# Editing a nanobody against serine/threonine-protein phosphatase 5-like

The target is serine/threonine-protein phosphatase 5-like from rosids, possibly a single domain of it: MLYCKGAAHKFTQAIELYTQAIELNDKNVVYYANRAFAHLRLEEYGSAIQDATKAIEVDPKYSKGYYRRGAAHLAMGKFKEALKDFQQVKKICPNDIDASKKLKEC

The starting nanobody, numbered sequentially along its chain, is: QVQLAESGGGLVQAGGSLRLSCAASGRLDTFNAMGWFRQAPGKERDFVAGILNAFGFRYYADSVKGRFTITRDNYKNTLYLQMDSLKPEDTAVYYCKGVRRISGGTDKYIVWGQGTLVTVSS

Modelled complex:
């Protein structure tokens, strides 16, 4: 399992690490979801949606894929799309309080 | 282009150790990433360990963390997998893989070795 360590690491570096990890092994949902998160932190919302969608395709039950895509939609003001994604997070993880907060923001 | 050849497989008792080697016919630093995969009978080829050219970052499948170590020797053009505390479920054909990004795109050049069999007896 590959993680970029802490907020002290630059998100641009994290994107390159996960890109190389995906090139080696494109079946790991976590790499796509983590690259989506790095894109979110850089306010690259289109790229974040693309990667989060790939994560969902790899594992439709991995709630963070929907969370990352919902967060990107919310930041872009696409509240209808964000609502759908956060509802899916709650369906998979009913006790996710972050997703509950995001749903209210929609 | 660069060819990969694995060696070092064999029969070992549970709890034992083996070191696999992956000899390249050319420079390893031309790969963006290299790694080890394994295929147990009747299963798909699964990721074991990887080393990324970016920062030399190393990472492992959860099932092998703390037992397996990937290393790279750019002088000898050889990738290694040190396997300690071996278990019967580690029995598989082990494959070396290299991936090089083709300029500018999503295209990539993939090289696999031929595989080396590791059998772990209980």
């Amino acid at each position: 399992m590959l993680y970029c360590k802490g907020a002290a690491h630059k998100f641009t570096q994290a994107i390159e690490l996960y890109t190389q990890a995906i090139e080696l092994n494109d079946k790991n949902v976590v790499y796509y979801a983590n690259r989506a998160f790095a894109h979110l932190r850089l306010e690259e919302y289109g790229s974040a949606i693309q990667d989060a969608t790939k994560a969902i395709e790899v594992d439709p039950k991995y709630s963070k894929g929907y969370y990352r895509r919902g967060a990107a939609h919310l930041a872009m003001g696409k509240f209808k799309e964000a609502l759908k994604d956060f509802q899916q997070v709650k369906k998979i993880c009913p006790n996710d309080i972050d997703a509950s907060k995001k749903l209210k923001e929609c | 282009q660069v060819q990969l050849a694995e060696s070092g497989g064999g029969l070992v008792q549970a709890g034992g150790s083996l070191r696999l080697s992956c000899a390249a016919s050319g420079r390893l630093d031309t790969f963006n990433a290299m790694g080890w995969f394994r295929q147990a009978p009747g299963k798909e080829r699964d990721f074991v360990a990887g080393i990324l050219n970016a920062f030399g970052f190393r990472y492992y499948a959860d099932s092998v963390k703390g037992r397996f170590t990937i290393t790279r020797d750019n002088y000898k053009n050889t990738l290694y997998l040190q396997m300690d505390s071996l278990k019967p479920e580690d029995t598989a054909v082990y494959y070396c893989k290299g991936v090089r990004r083709i300029s500018g795109g999503t295209d990539k050049y993939i090289v696999w070795g031929q595989g080396t069999l590791v059998t772990v007896s209980s």

All structures here, and all verdicts on whether an edit helps, harms or preserves binding, are computed rather than measured.

## Round 1: G35A, G50A, F55S, R101P

The variant with G35A, G50A, F55S and R101P is predicted to engage the target far less strongly than the starting design, our first template. No reliable pose emerges, so only the old contacts can guide us. Binder R101 forms salt bridges with target E16 and E23, which proline cannot do, and binder F55 rests against target Q13. Both glycines graze target L24, where added methyl groups may crowd. Any of the four edits could be responsible.

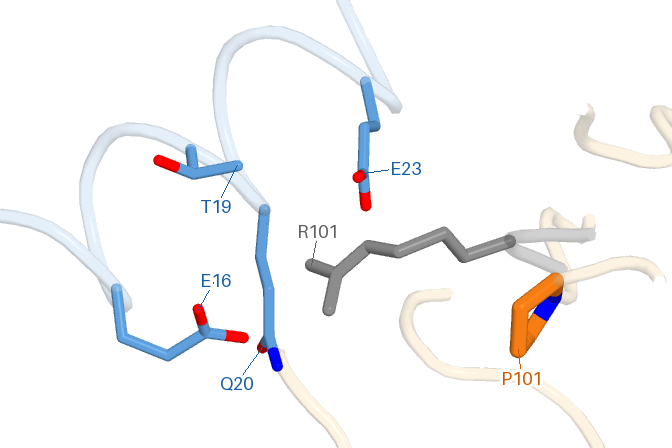
R101P overlaid on the template's pose near target E16, Q20 and E23, with the old side chain gray, the new one orange and target residues blue. Each close-up shows one of several predicted models, with close polar atoms joined by dashes; the text follows the consensus of the predictions, so the two can differ.

## Round 2: G35L, F57I

What G35L and F57I do to predicted binding is reduce it sharply. The variant cannot be placed with confidence. In the template, binder F57 lies against target L17, and binder G35 sits at the edge of target L24. Leucine may be too bulky for a site that held no side chain, though its effect cannot be separated from that of F57I.

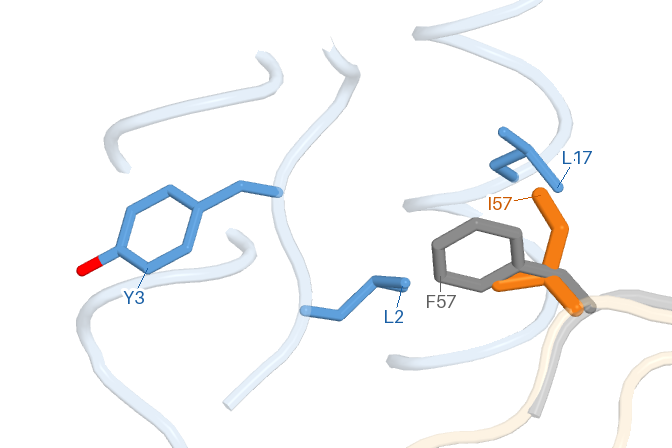
F57I overlaid on the template's pose, with target L2, Y3 and L17.

## Round 3: N32R, G56D

N32R and G56D are expected to leave the binder better able to bind the target. In CDR1, N32 only brushes target Q20 and E23, whereas R32 lies along Q20 and forms salt bridges with E16 and E23. A long, positive side chain suits these two glutamates, which sit two helical turns apart. Binder D56, like the glycine before it, makes no lasting contact, so arginine is the likelier contributor.

There are costs: binder R101 loses its bridge to target E16, and binder Y59 loses contact with target A21. This variant becomes the template.

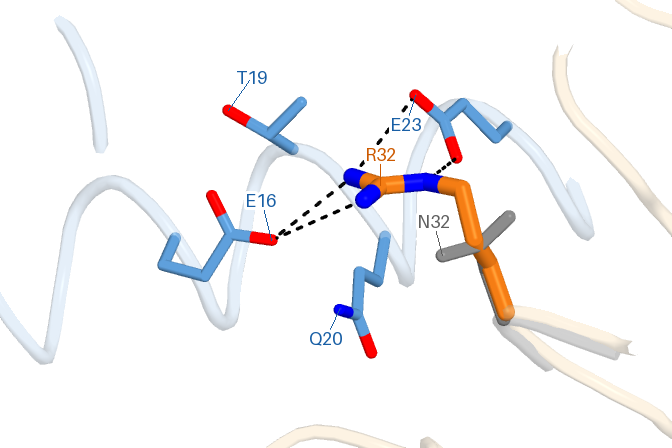
N32R beside target E16, T19, Q20 and E23.

## Round 4: A33S, G105T

When A33S and G105T enter the template, predicted binding is essentially unchanged. Serine is nearly as small as alanine and sits against target L24 as alanine does, while CDR3 position 105 has no stable contact either way. Binder Y59 regains target A21 without evident benefit. Neither edit is kept.

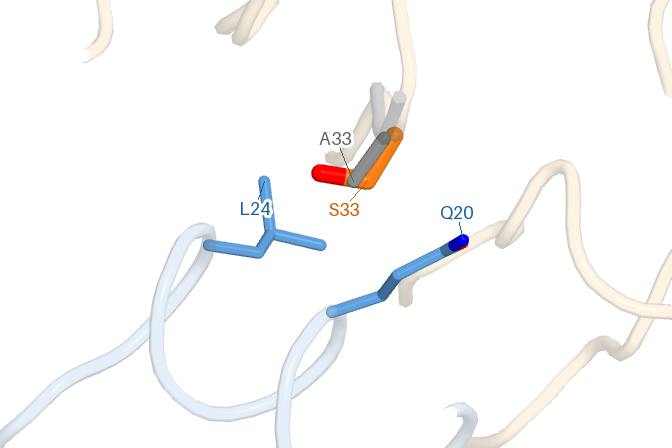
A33S beside target Q20 and L24.

## Round 5: L52F, F57V, Y59F, R101D

Next come L52F, F57V, Y59F and R101D, and the predicted call is much weaker binding. The CDR2 contacts actually broaden: F52 adds target L24, V57 keeps target L17, and F59 reaches target L17, Y18 and A21 as well as Y31. However, binder D101 loses the salt bridge to target E23, and binder R32 slips off target Q20.

Reversing a charge near an acidic patch plausibly outweighs the extra hydrophobic contact, though no edit is isolated. The template stays.

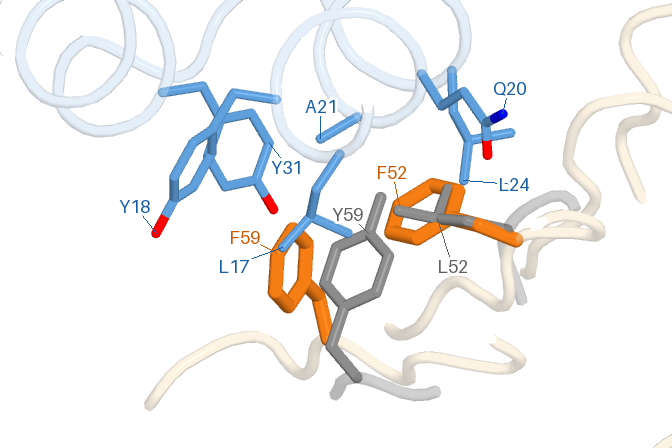
L52F and Y59F among target L17, Y18, Q20, A21, L24 and Y31.

## Round 6: M34V, L52M, F57V, K108R

The variant with M34V, L52M, F57V and K108R is modelled as engaging the target more strongly than the template does. Binder M52 keeps target L17, Q20 and A21 and adds L24, perhaps because flexible methionine can follow the helix surface. Binder R108 settles against target E23, which the template's lysine only skims, and binder Y59 recovers target A21.

Binder V57 still meets target L17, and binder V34 remains marginal to target L24. No single edit can claim the gain, and all four pass into the new template.

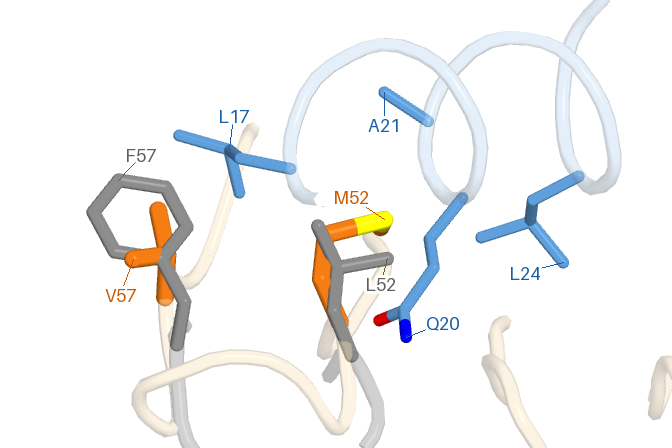
L52M and F57V beside target L17, Q20, A21 and L24.

## Round 7: I102S, G104R

What I102S and G104R do to computed binding is essentially nothing. Neither CDR3 position holds a contact with the target before or after, which suggests that extra positive charge is of little use without a partner in reach. The edits are dropped.

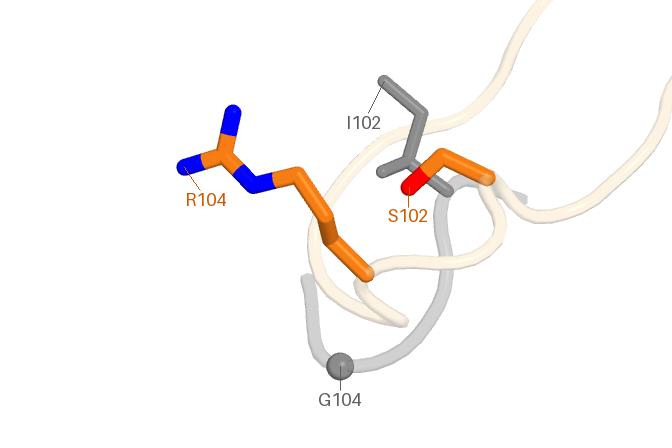
I102S and G104R, with no target residue near enough to draw.

## Round 8: G35Y, N53S, A54Q, F55Y

G35Y, N53S, A54Q and F55Y are predicted to leave the binder far less able to bind. There is no trustworthy pose to inspect. In the template, binder N53 and A54 hydrogen-bond to target Q20 through their backbone, and binder F55 meets target Q13. New side chains could reshape this CDR2 turn, or tyrosine at binder position 35 could crowd target L24.

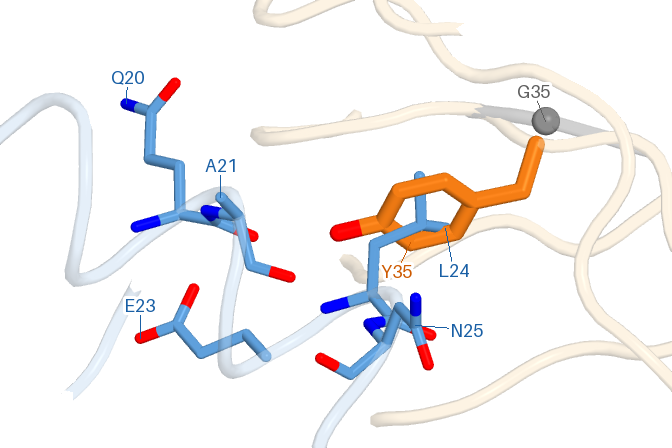
G35Y overlaid on the template's pose, with target Q20, A21, E23, L24 and N25.

## Round 9: V34L, I110H

When V34L and I110H are introduced, predicted binding is greatly weakened. Binder L34 grazes target L24 just as valine does, and binder H110 gains only a faint touch on target E23. These contacts do not explain the loss.

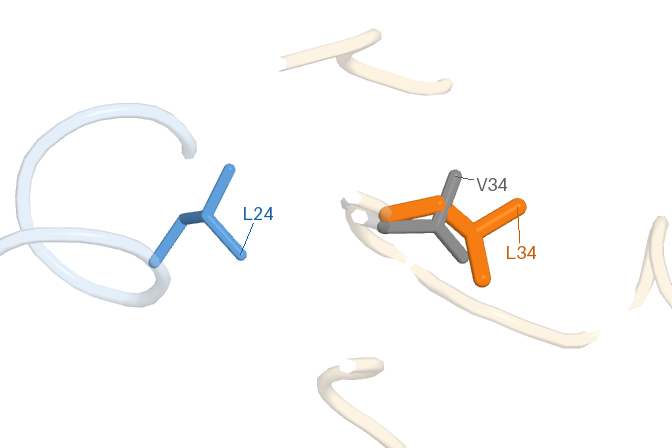
V34L near target L24.

## Round 10: G35N, G50D, F55L, V57Y

For G35N, G50D, F55L and V57Y, the predicted call is a large drop in binding. The nanobody adopts a different pose. Its N35 hydrogen-bonds to target E44, its Y57 lies against target Q50, and its L55 finds no steady partner. Binder D50 hydrogen-bonds to the backbone of target G46 but sits close to the like charge of target E44.

Both replaced glycines border target L24 in the template. Larger, polar groups may make that space inhospitable to a leucine, and the new hydrogen bonds apparently do not compensate.

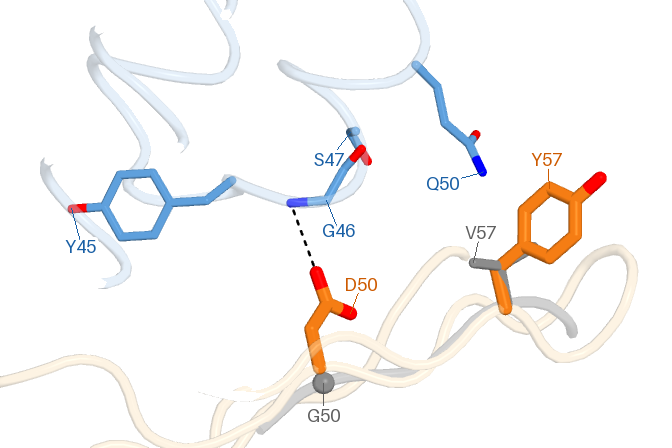
G50D and V57Y near target Y45, G46, S47 and Q50, with the old binder overlaid on the new pose.

## Round 11: D29S, I110H

The D29S and I110H variant is predicted to engage the target about as strongly as the template, which stays in place. Binder position 29 makes no lasting contact in either form, and H110 again just brushes target E23. Since the histidine appears tolerated here, suspicion for round 9 shifts to V34L.

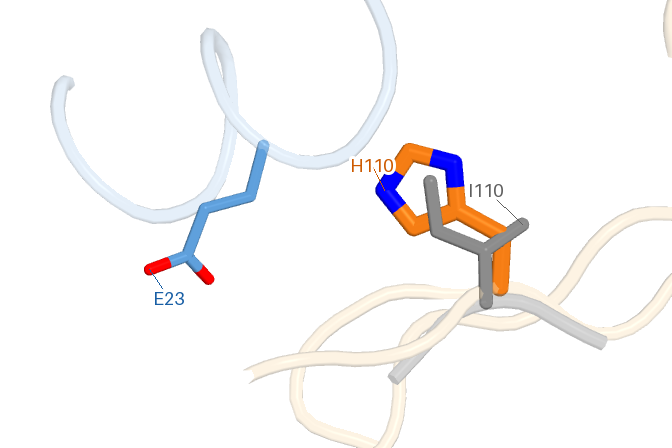
I110H near target E23.

## Round 12: G35Y, M52I, K97V, V99Y

What G35Y, M52I, K97V and V99Y do to predicted binding is cut it severely. No dependable pose results. In the template, all four positions border target L24: binder K97 also hydrogen-bonds to its backbone, and binder V99 also meets target E23. Valine cannot replace lysine's hydrogen bond, and two tyrosines may overfill the space around the leucine.

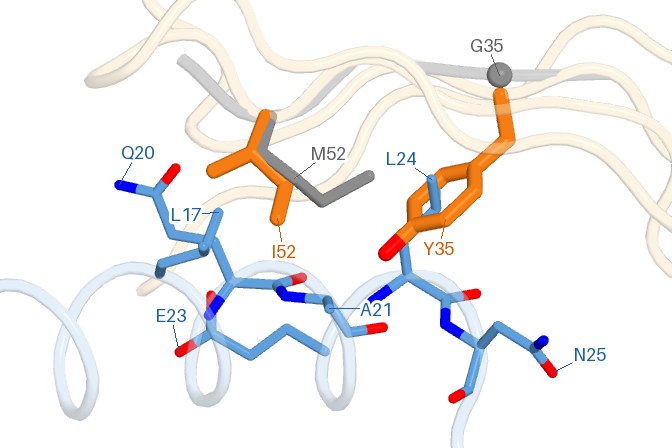
M52I and G35Y overlaid on the template's pose, with target L17, Q20, A21, E23, L24 and N25.

## Round 13: V34L, G104R

V34L and G104R are expected to leave the binder much less able to bind. Binder position 34 still only skims target L24, and R104 has no stable partner, so the contacts offer no explanation.

Comparison helps more. G104R is tolerated in round 7, while both variants carrying V34L fare badly, which implicates the leucine. This position usually points into a nanobody's core, where leucine's shape may fit less well than valine or flexible methionine.

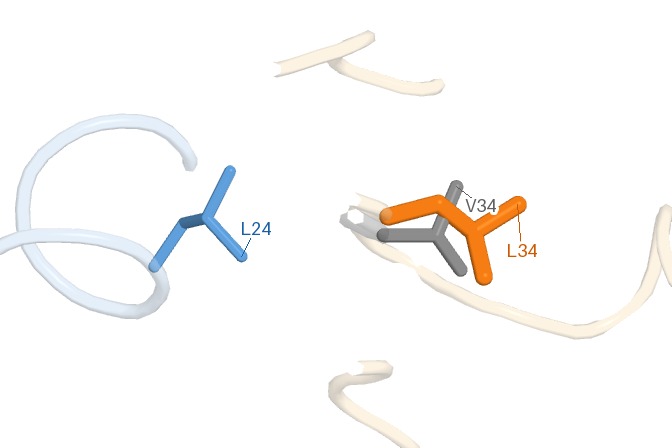
V34L beside target L24.

## Round 14: V34H, A54P

With V34H and A54P in the template, modelled binding falls steeply, and the pose is uncertain. Histidine puts a polar ring at a probably buried binder position. Proline restricts the backbone and removes its amide hydrogen just where binder A54 bonds to target Q20. Either change could account for the loss.

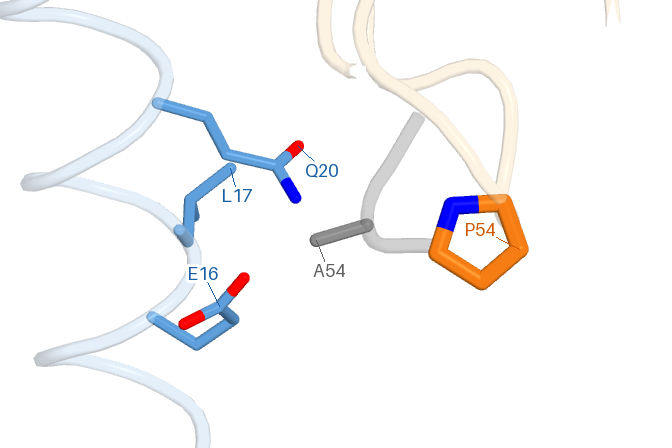
A54P overlaid on the template's pose, with target E16, L17 and Q20.

## Round 15: A33L, F55K

Turning to A33L and F55K, the predicted call is far weaker binding. The variant has no convincing placement. Binder position 33 accepts alanine or serine against target L24, so leucine may simply be too large. Lysine also removes the aromatic face that binder F55 presents to target Q13.

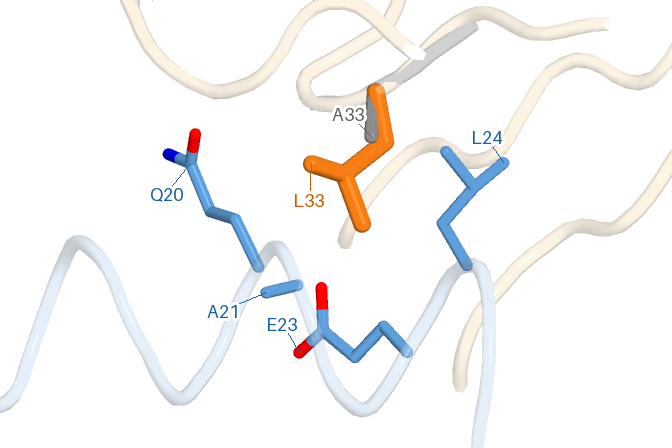
A33L overlaid on the template's pose, with target Q20, A21, E23 and L24.

## Round 16: N53T, K97I

The N53T and K97I variant is predicted to engage the target far less strongly than the template. Its pose is unresolved. Isoleucine cannot supply the hydrogen bond from binder K97 to the backbone of target L24, echoing valine in round 12. Branched threonine might also disturb the binder backbone that meets target Q20.

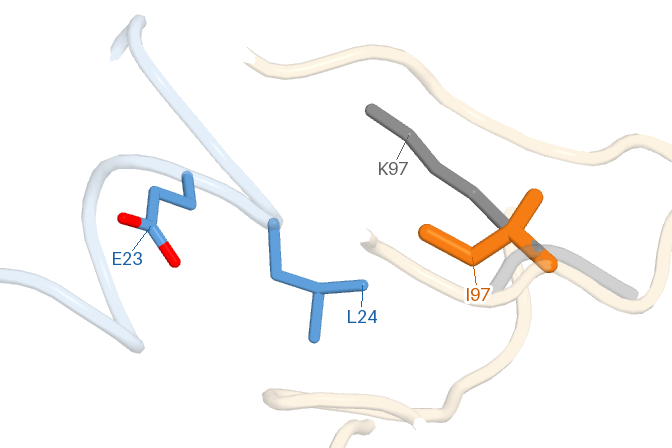
K97I overlaid on the template's pose, with target E23 and L24.

## The best design and what the target wants

The best design is the round 6 template, carrying N32R, M34V, L52M, G56D, F57V and K108R. It is predicted to bind far better than the start, with moderate confidence in its modelled interface.

Its sequence is: QVQLAESGGGLVQAGGSLRLSCAASGRLDTFRAVGWFRQAPGKERDFVAGIMNAFDVRYYADSVKGRFTITRDNYKNTLYLQMDSLKPEDTAVYYCKGVRRISGGTDRYIVWGQGTLVTVSS

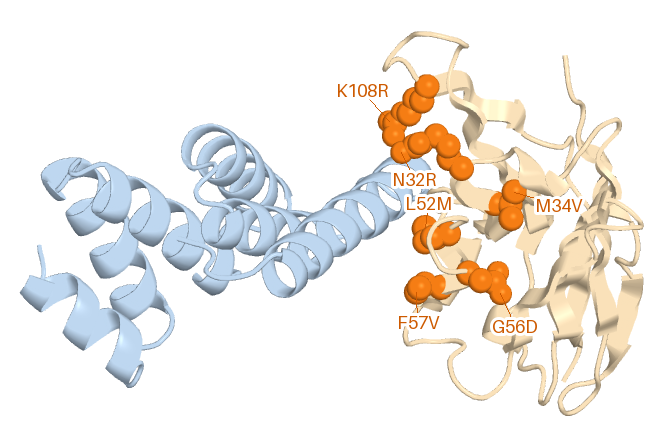
The whole final complex, with the target pale blue, the binder pale orange and side chains that differ from the start as orange spheres.

The predictions favor a binder that fits closely around target L24. That means a small residue at binder position 33, hydrophobic F37 and V99, and K97 to hydrogen-bond to the leucine's backbone. Beside them, binder F37 and F47 cover target N25.

Along the target helix, they favor flexible, hydrophobic M52 in the binder across target L17, Q20, A21 and L24. Binder V57 meets target L17, aromatic F55 meets target Q13, and Y59 meets target A21 and Y31, while the backbone of binder N53 and A54 holds target Q20. Target E16 and E23 appear best served by long, positive side chains, with binder R32 bridging both and R108 alongside E23.

The predictions argue against replacing binder G35 or G50, adding much bulk at 33, placing leucine or histidine at 34, putting proline at 54, or removing the positive charge at 97 or 101. Every variant carries several edits, so these cautions are inferences, with the most consistent evidence against V34L and against side chains at position 35.